Researcher: What is the starting design, and how does it sit? These are the sequences.

Target, a Clostridia bacteriophage QLRG family DNA packaging protein: MVSLNETKAFLRIDSSHEDALITSFITSAEDIVESVLRYPLSDFLLDGGTLPELVKTTVWYVVSQFYEFRENVDIRKLTETASLLLTSYRRKEW

Starting nanobody: QVQLVESGGGLVQAEGSLRLSCLVSGDVPDVISMGWYRQAPGKQREFVARIPSSGRTSYADSVRGRFTISKDNSKKTLYLQMGSLQPEDTAVYYCRLLASRLYWGQGTQVTVSS

Backbone model:
């Protein structure tokens, strides 16, 4: 759902030799963000099929932490941070 | 104390089928998602399939329509049903569990002969 090319742009990565690794980080980050939102990411798509910018940047933040720390990443901390960033989306009144 | 043990790999002919299993040993609270990844010799480990706690699966384009991920929570087991296997599916297949930590299994070899 989140674009590999946009993610690489956010991370300032120019090469393709880590594309498979970055893709795996994207899938993990999407899973974490979905767990925080308690709904599939597809439920948050705007008209035109894009995610709200805050949701997308939260995914990118989580990917950056996987990329920086690899197997040493603190998933508990990432989940807490994502929850704080997405507070407005977790308090749905509809 | 948490271990992921893959099984079901082996040698199979092209167009054949194989079912991989991943047993989760130990208690793992707050599972976010489980998935399968694979790594062919000389290549990067790549995403194959995932099943988040919501149960909504997703697949890599290269396996969509041929592979099916599923889980049995009562048996604490993740499955990958692989059909229409091709030689390019040859790889070590790894089970992944995303929770408070990222857990990987040791991998199981799948070899598809032509």

Modeller: All structures and binding effects here are computed predictions, not measurements. Numbering is sequential along each chain, with no antibody scheme.

The nanobody lies against a mostly helical surface. Its R50 in CDR2 and R96 in CDR3 form salt bridges with target D31, and R96 also hydrogen-bonds to target S28. In CDR1, S33 hydrogen-bonds to that same aspartate, while the binder's I32 rests against target D31 and I32. Binder L98 covers target S28, I32 and I75, and binder R56 leans on target P40. From the framework, Y37 meets target S24 and T27, F47 touches T27, and Q44 hydrogen-bonds to the backbone of target H17 and A20.

Researcher: With that as the reference, what do the binder substitutions R56→D, L98→D and L102→M do?

Modeller: They are predicted to diminish binding. The variant has no reliable placement, so only the old contacts can guide us. R56 touches target P40, L98 covers a partly hydrophobic patch, and L102 grazes target F66 and I75. Burying an aspartate at 98, near acidic target D31, may be costly, but the three effects cannot be separated.

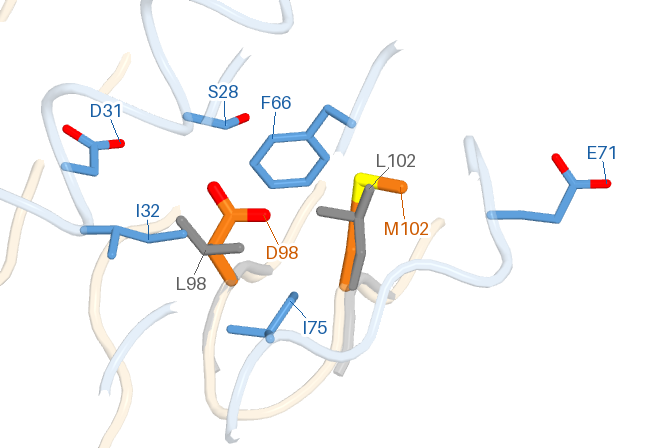
L98→D and L102→M laid onto the reference pose near target S28, I32, F66 and I75, with old side chains gray, new ones orange and target residues blue. Dashes in these pictures mark polar contacts in a single prediction; the text counts only contacts that most of the models share.

Researcher: What about P52→L in CDR2?

Modeller: That is predicted to bind more tightly, and it becomes the reference. Proline makes no lasting contact, whereas leucine lies against target D31 and E34. Binder R56 also gains a salt bridge with E34. The longer side chain probably fills unused space, and replacing proline may let the loop adjust.

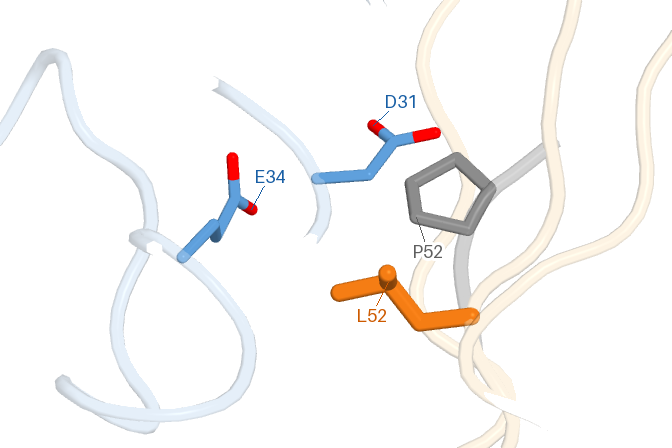
P52→L with target D31 and E34.

Researcher: Next, R56→L with L98→F?

Modeller: The pair is predicted to bind worse, so the reference stays. Leucine at 56 still touches target Y39 and P40 but cannot keep the salt bridge to E34. Phenylalanine at 98 extends beyond target S28 and I32 to D31, F66 and I75. Elsewhere, binder L52 reaches target S35, while binder Y37 loses its hydrogen bond to T27 and Q44 its packing against A20. The wider hydrophobic contact apparently does not repay the losses.

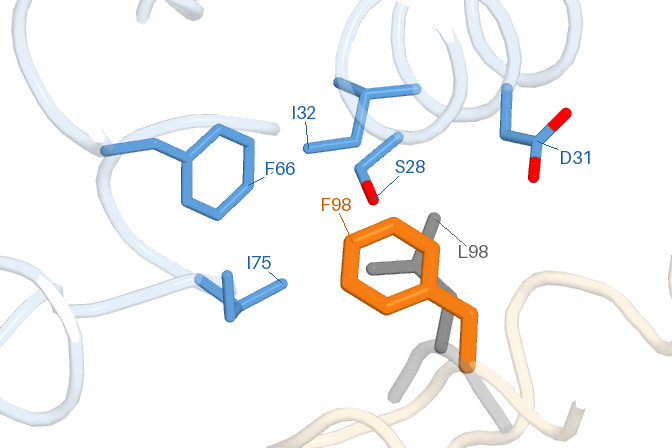
L98→F among target S28, D31, I32, F66 and I75.

Researcher: How do L52→T, L98→V and L102→N fare?

Modeller: They are predicted to bind much more weakly, with no dependable pose. In the reference, L52 meets target D31 and E34, L98 meets S28 and I32, and L102 only brushes S28 and I75. Each replacement is smaller or more polar, so lost packing is a plausible cause.

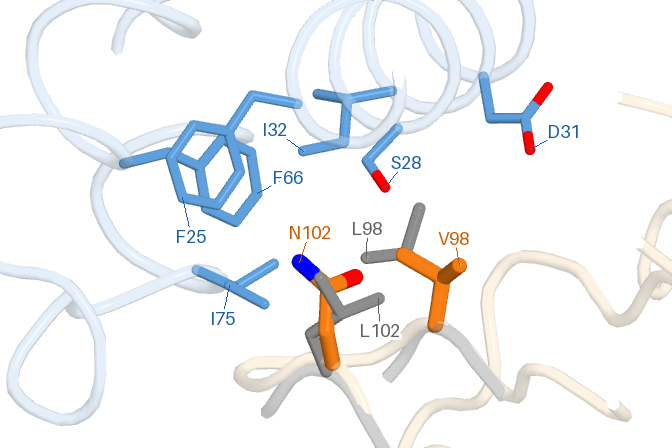
L98→V and L102→N overlaid on the reference pose near target F25, S28, I32, F66 and I75.

Researcher: And S33→R together with R101→K?

Modeller: This step is predicted to be very harmful, and the binder's position becomes uncertain. R101 is only lightly in contact with target E71 and I75, and lysine keeps its charge. S33 is the likelier cause: it hydrogen-bonds to target D31 at close range, where arginine may not fit despite its complementary charge.

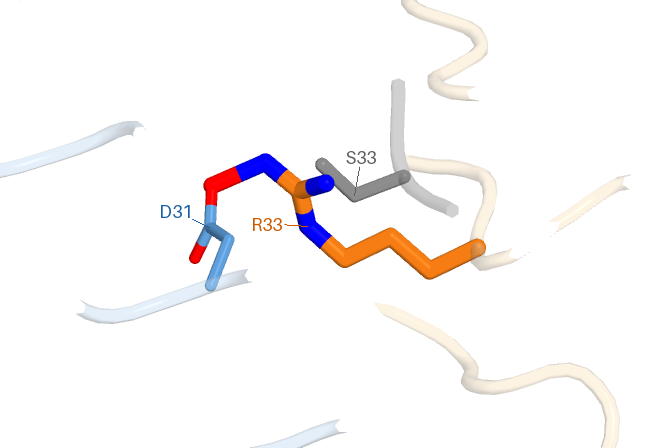
S33→R beside target D31.

Researcher: What happens with L98→I and S100→R in CDR3?

Modeller: They are predicted to boost binding greatly, and both enter the reference. Isoleucine keeps the contacts with target S28 and I32 and adds I75. Serine at 100 only skims I75, whereas R100 forms a backbone-to-backbone hydrogen bond with it. Binder L102 now settles against target F25 and F66. A better-seated CDR3 may explain the gain, even though R100 lies near the like charge of target R76. Neither substitution can take the credit alone.

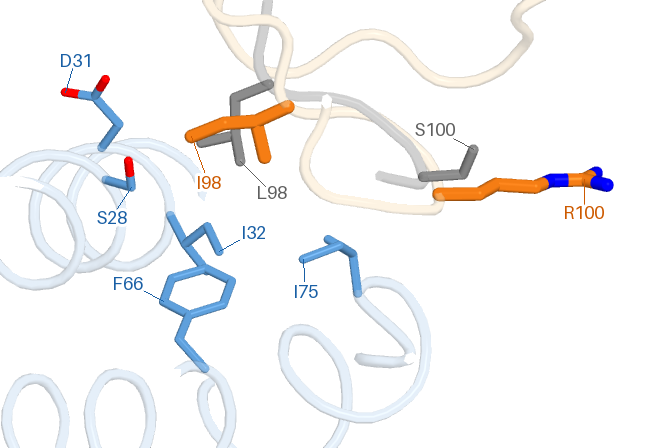
L98→I and S100→R with target S28, D31, I32, F66 and I75.

Researcher: What follows from L52→R and R96→Y?

Modeller: The variant is predicted to bind far worse, and no convincing complex emerges. It gives up L52's packing against target D31 and E34, plus R96's salt bridge to D31 and hydrogen bond to S28. Arginine at 52 looks suited to those acidic neighbours, but in this sequence the exchange does not pay.

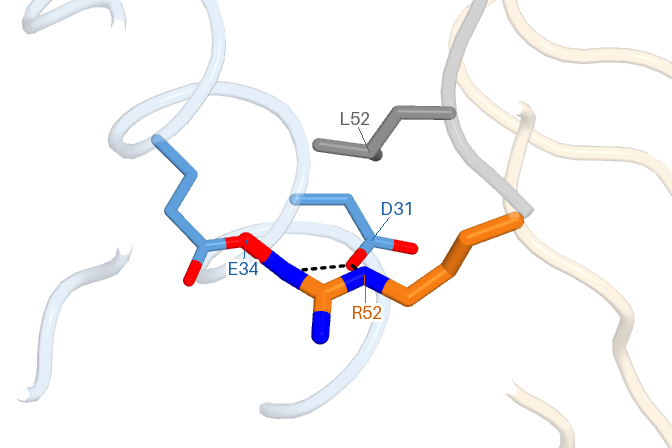
L52→R near target D31 and E34.

Researcher: Suppose the step is P29→F, R96→Y and R100→S?

Modeller: That is predicted to diminish binding sharply, leaving the pose unresolved. P29 in CDR1 has no stable contact to lose. R96's links to target S28 and D31 are given up again, and the substitution at 100 may disturb the backbone hydrogen bond to target I75. Changing both CDR3 positions could unseat the loop.

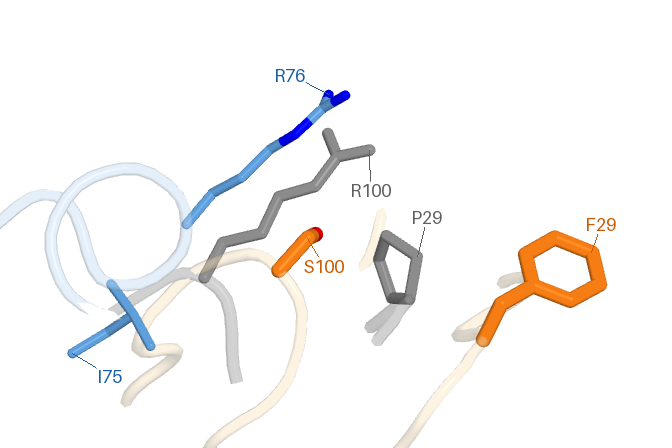
R100→S and P29→F, shown with target I75 and R76.

Researcher: How about R50→Y, R96→Q and I98→L?

Modeller: These are predicted to bind much more weakly, without a trustworthy pose. In the reference, R50 pairs with target D31 and E34, and R96 with D31. Both replacements are neutral, so D31 loses its salt-bridge partners. That seems more consequential than exchanging isoleucine for leucine against target S28, I32 and I75.

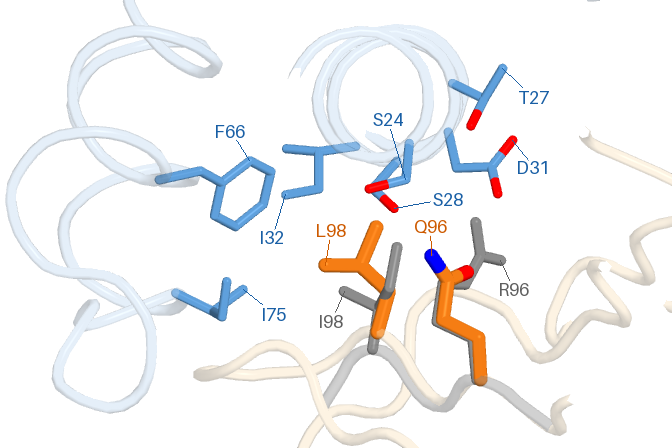
I98→L and R96→Q placed on the reference pose near target T27, S28, D31, I32 and I75.

Researcher: And L52→R, R96→Y and I98→L together?

Modeller: This combination is predicted to bind better, and all three substitutions are carried forward. Where leucine only packed, R52 forms salt bridges with target D31 and E34. Y96 makes no persistent contact, so R52 seems to take over R96's role at D31. L98 holds target S28 and I32 but not I75.

Elsewhere, binder I32 gains contact with target D31, R50 with T27, and Q44 a hydrogen bond to the A20 backbone. The binder loses Y37's hydrogen bond to T27, R50's salt bridge to E34 and R100's backbone bond to I75.

The earlier L52→R and R96→Y variant differs only in having isoleucine at 98. Leucine therefore makes the difference in this setting, though the contacts do not show why.

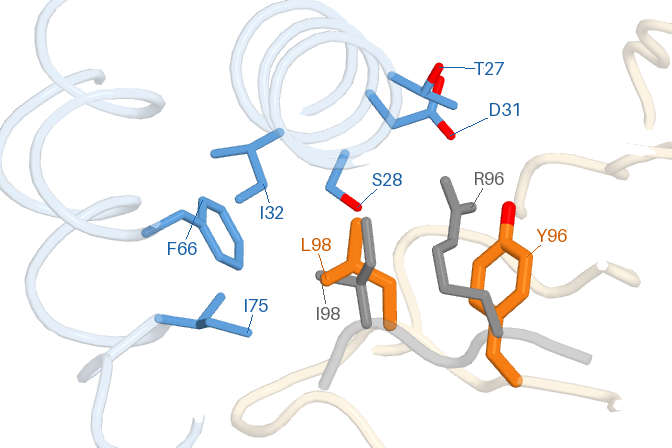
I98→L and R96→Y with target T27, S28, D31, I32, F66 and I75.

Researcher: What does P29→F do by itself?

Modeller: It is predicted to be harmless, with about the same binding, and the reference keeps proline. Neither side chain steadily touches the target. Binder L98 and R100 regain their contacts with target I75, but with no clear benefit.

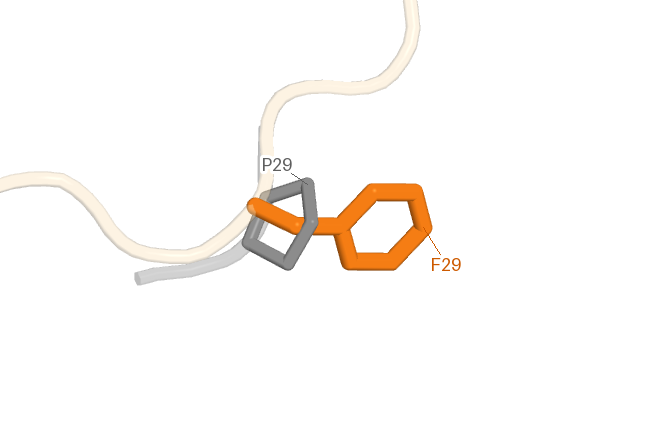
P29→F, with no target residue close enough to be drawn.

Researcher: What of I32→T, R52→A and L98→W?

Modeller: They are predicted to be strongly harmful, and the binder finds no definite placement. Alanine cannot make R52's salt bridges with target D31 and E34. Threonine offers less hydrophobic surface than binder I32 presents to target D31, I32 and S35, and tryptophan may crowd L98's site at target S28 and I32. Any of these could contribute.

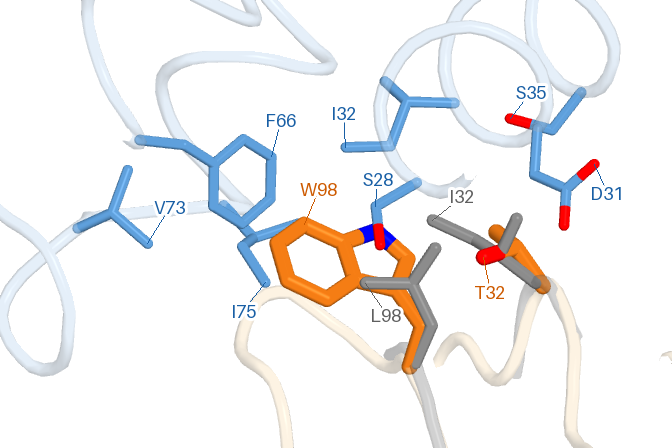
L98→W and I32→T superimposed on the reference pose near target S28, D31, I32, S35, F66 and I75.

Researcher: Then R52→Q, R56→S and R101→Q?

Modeller: The result is predicted to bind far more weakly, with no credible pose. R52 bridges target D31 and E34, and R56 pairs with E34 while touching P40. R101 is marginal, near target E71 and I75. Neutral polar residues can hydrogen-bond, but they probably cannot replace the charge attraction at this acidic patch.

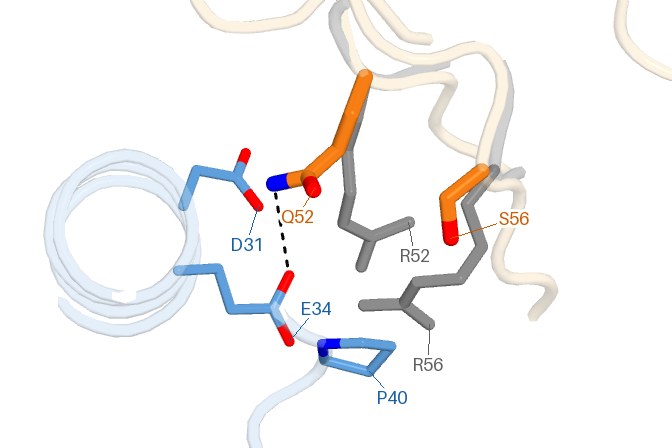
R52→Q and R56→S near target D31, E34 and P40.

Researcher: What is the effect of I32→M, S33→D and R100→Y?

Modeller: This step is predicted to diminish binding severely, and the arrangement is left in doubt. Aspartate at 33 would put a negative charge where serine hydrogen-bonds to target D31, making repulsion a likely cause. Methionine also reshapes the packing at target D31, I32 and S35. Tyrosine removes R100's like-charge pairing with target R76, but any relief is outweighed.

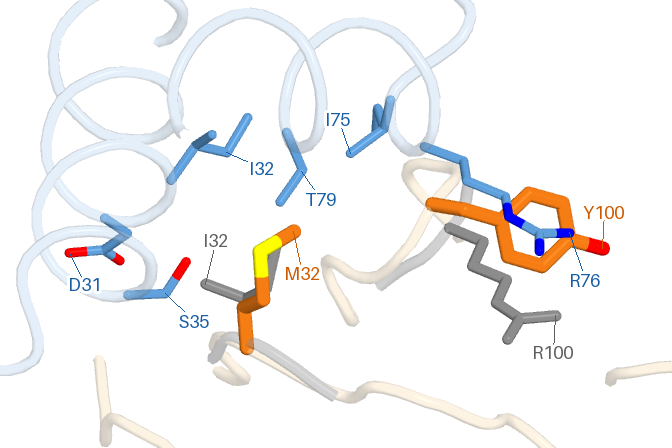
I32→M and R100→Y laid onto the reference pose near target D31, I32, S35, I75 and R76.

Researcher: How does the design respond to I32→N, R50→Y and R56→P?

Modeller: It is predicted to bind much worse, again without a settled pose. R50's salt bridge to target D31 and R56's to E34 are both forfeited, and their packing against T27 and P40 is put at risk. Proline may also distort CDR2, while asparagine makes a hydrophobic CDR1 contact polar.

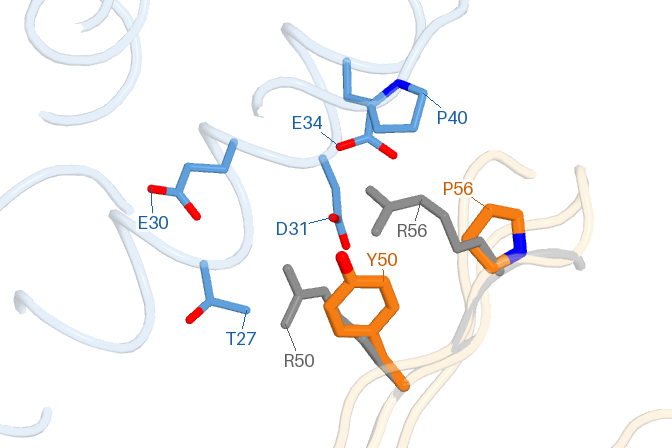
R50→Y and R56→P overlaid on the reference pose near target T27, D31, E34 and P40.

Researcher: And R56→L with A99→V?

Modeller: The two are predicted to diminish binding greatly. Leucine stays against target P40 but loses the salt bridge to E34, and binder R52 gains some packing against D31. Valine at 99 only grazes target I75, as alanine does. The missing salt bridge is the likeliest cause, consistent with the earlier R56→L step, although neither isolates it.

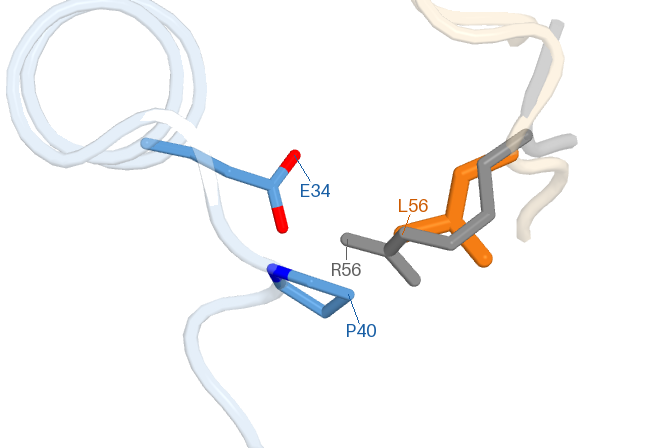
R56→L with target E34 and P40.

Researcher: What about I32→K and S33→Q?

Modeller: They are predicted to be very harmful, with no reliable docking. Lysine brings a charge to the binder's packing against target D31, I32 and S35. Glutamine can hydrogen-bond, but may be too long for serine's place beside D31.

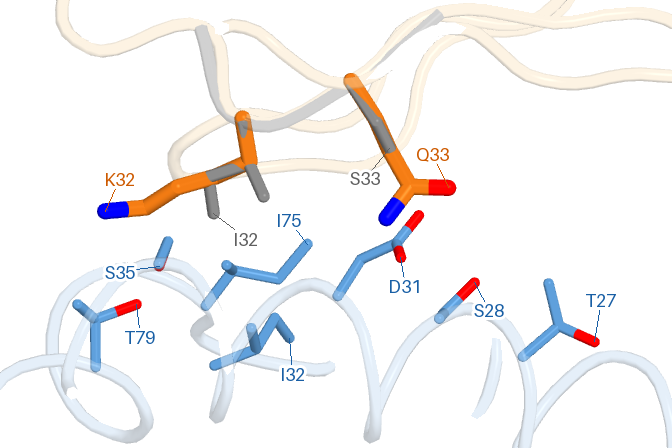
I32→K and S33→Q placed on the reference pose near target S28, D31, I32 and S35.

Researcher: Which design comes out best overall?

Modeller: The reference produced by L52→R, R96→Y and I98→L. It differs from the start by P52→R, R96→Y and S100→R, has a confidently modelled interface, and is predicted to bind far more tightly.

Its sequence is: QVQLVESGGGLVQAEGSLRLSCLVSGDVPDVISMGWYRQAPGKQREFVARIRSSGRTSYADSVRGRFTISKDNSKKTLYLQMGSLQPEDTAVYYCYLLARRLYWGQGTQVTVSS

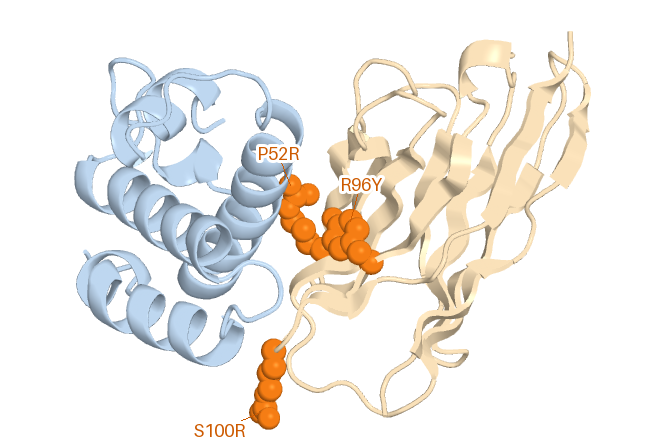
The final complex, with the target pale blue, the binder pale orange and side chains that differ from the start as orange spheres.

Researcher: So what does this target want from a binder?

Modeller: The predictions favor positive charge around target D31 and E34, supplied by binder R50, R52 and R56. Arginine at 96 proves dispensable only alongside R52 and L98. They also favor a small hydrogen-bonding serine at 33, with isoleucine at 32 and a medium-sized aliphatic residue at 98 against target I32. Whether leucine or isoleucine suits 98 depends on the other substitutions.

Framework Y37 and Q44 extend the interface to target S24, H17 and A20. R100 is accommodated beside target R76 despite their like charges, and position 29 tolerates phenylalanine.

The predictions argue against neutralizing the CDR2 arginines, placing acidic residues near target D31, enlarging 33, making 32 polar, or making 98 smaller or aromatic. Most of those substitutions come in combinations, so the overall pattern is firmer than the verdict on any one.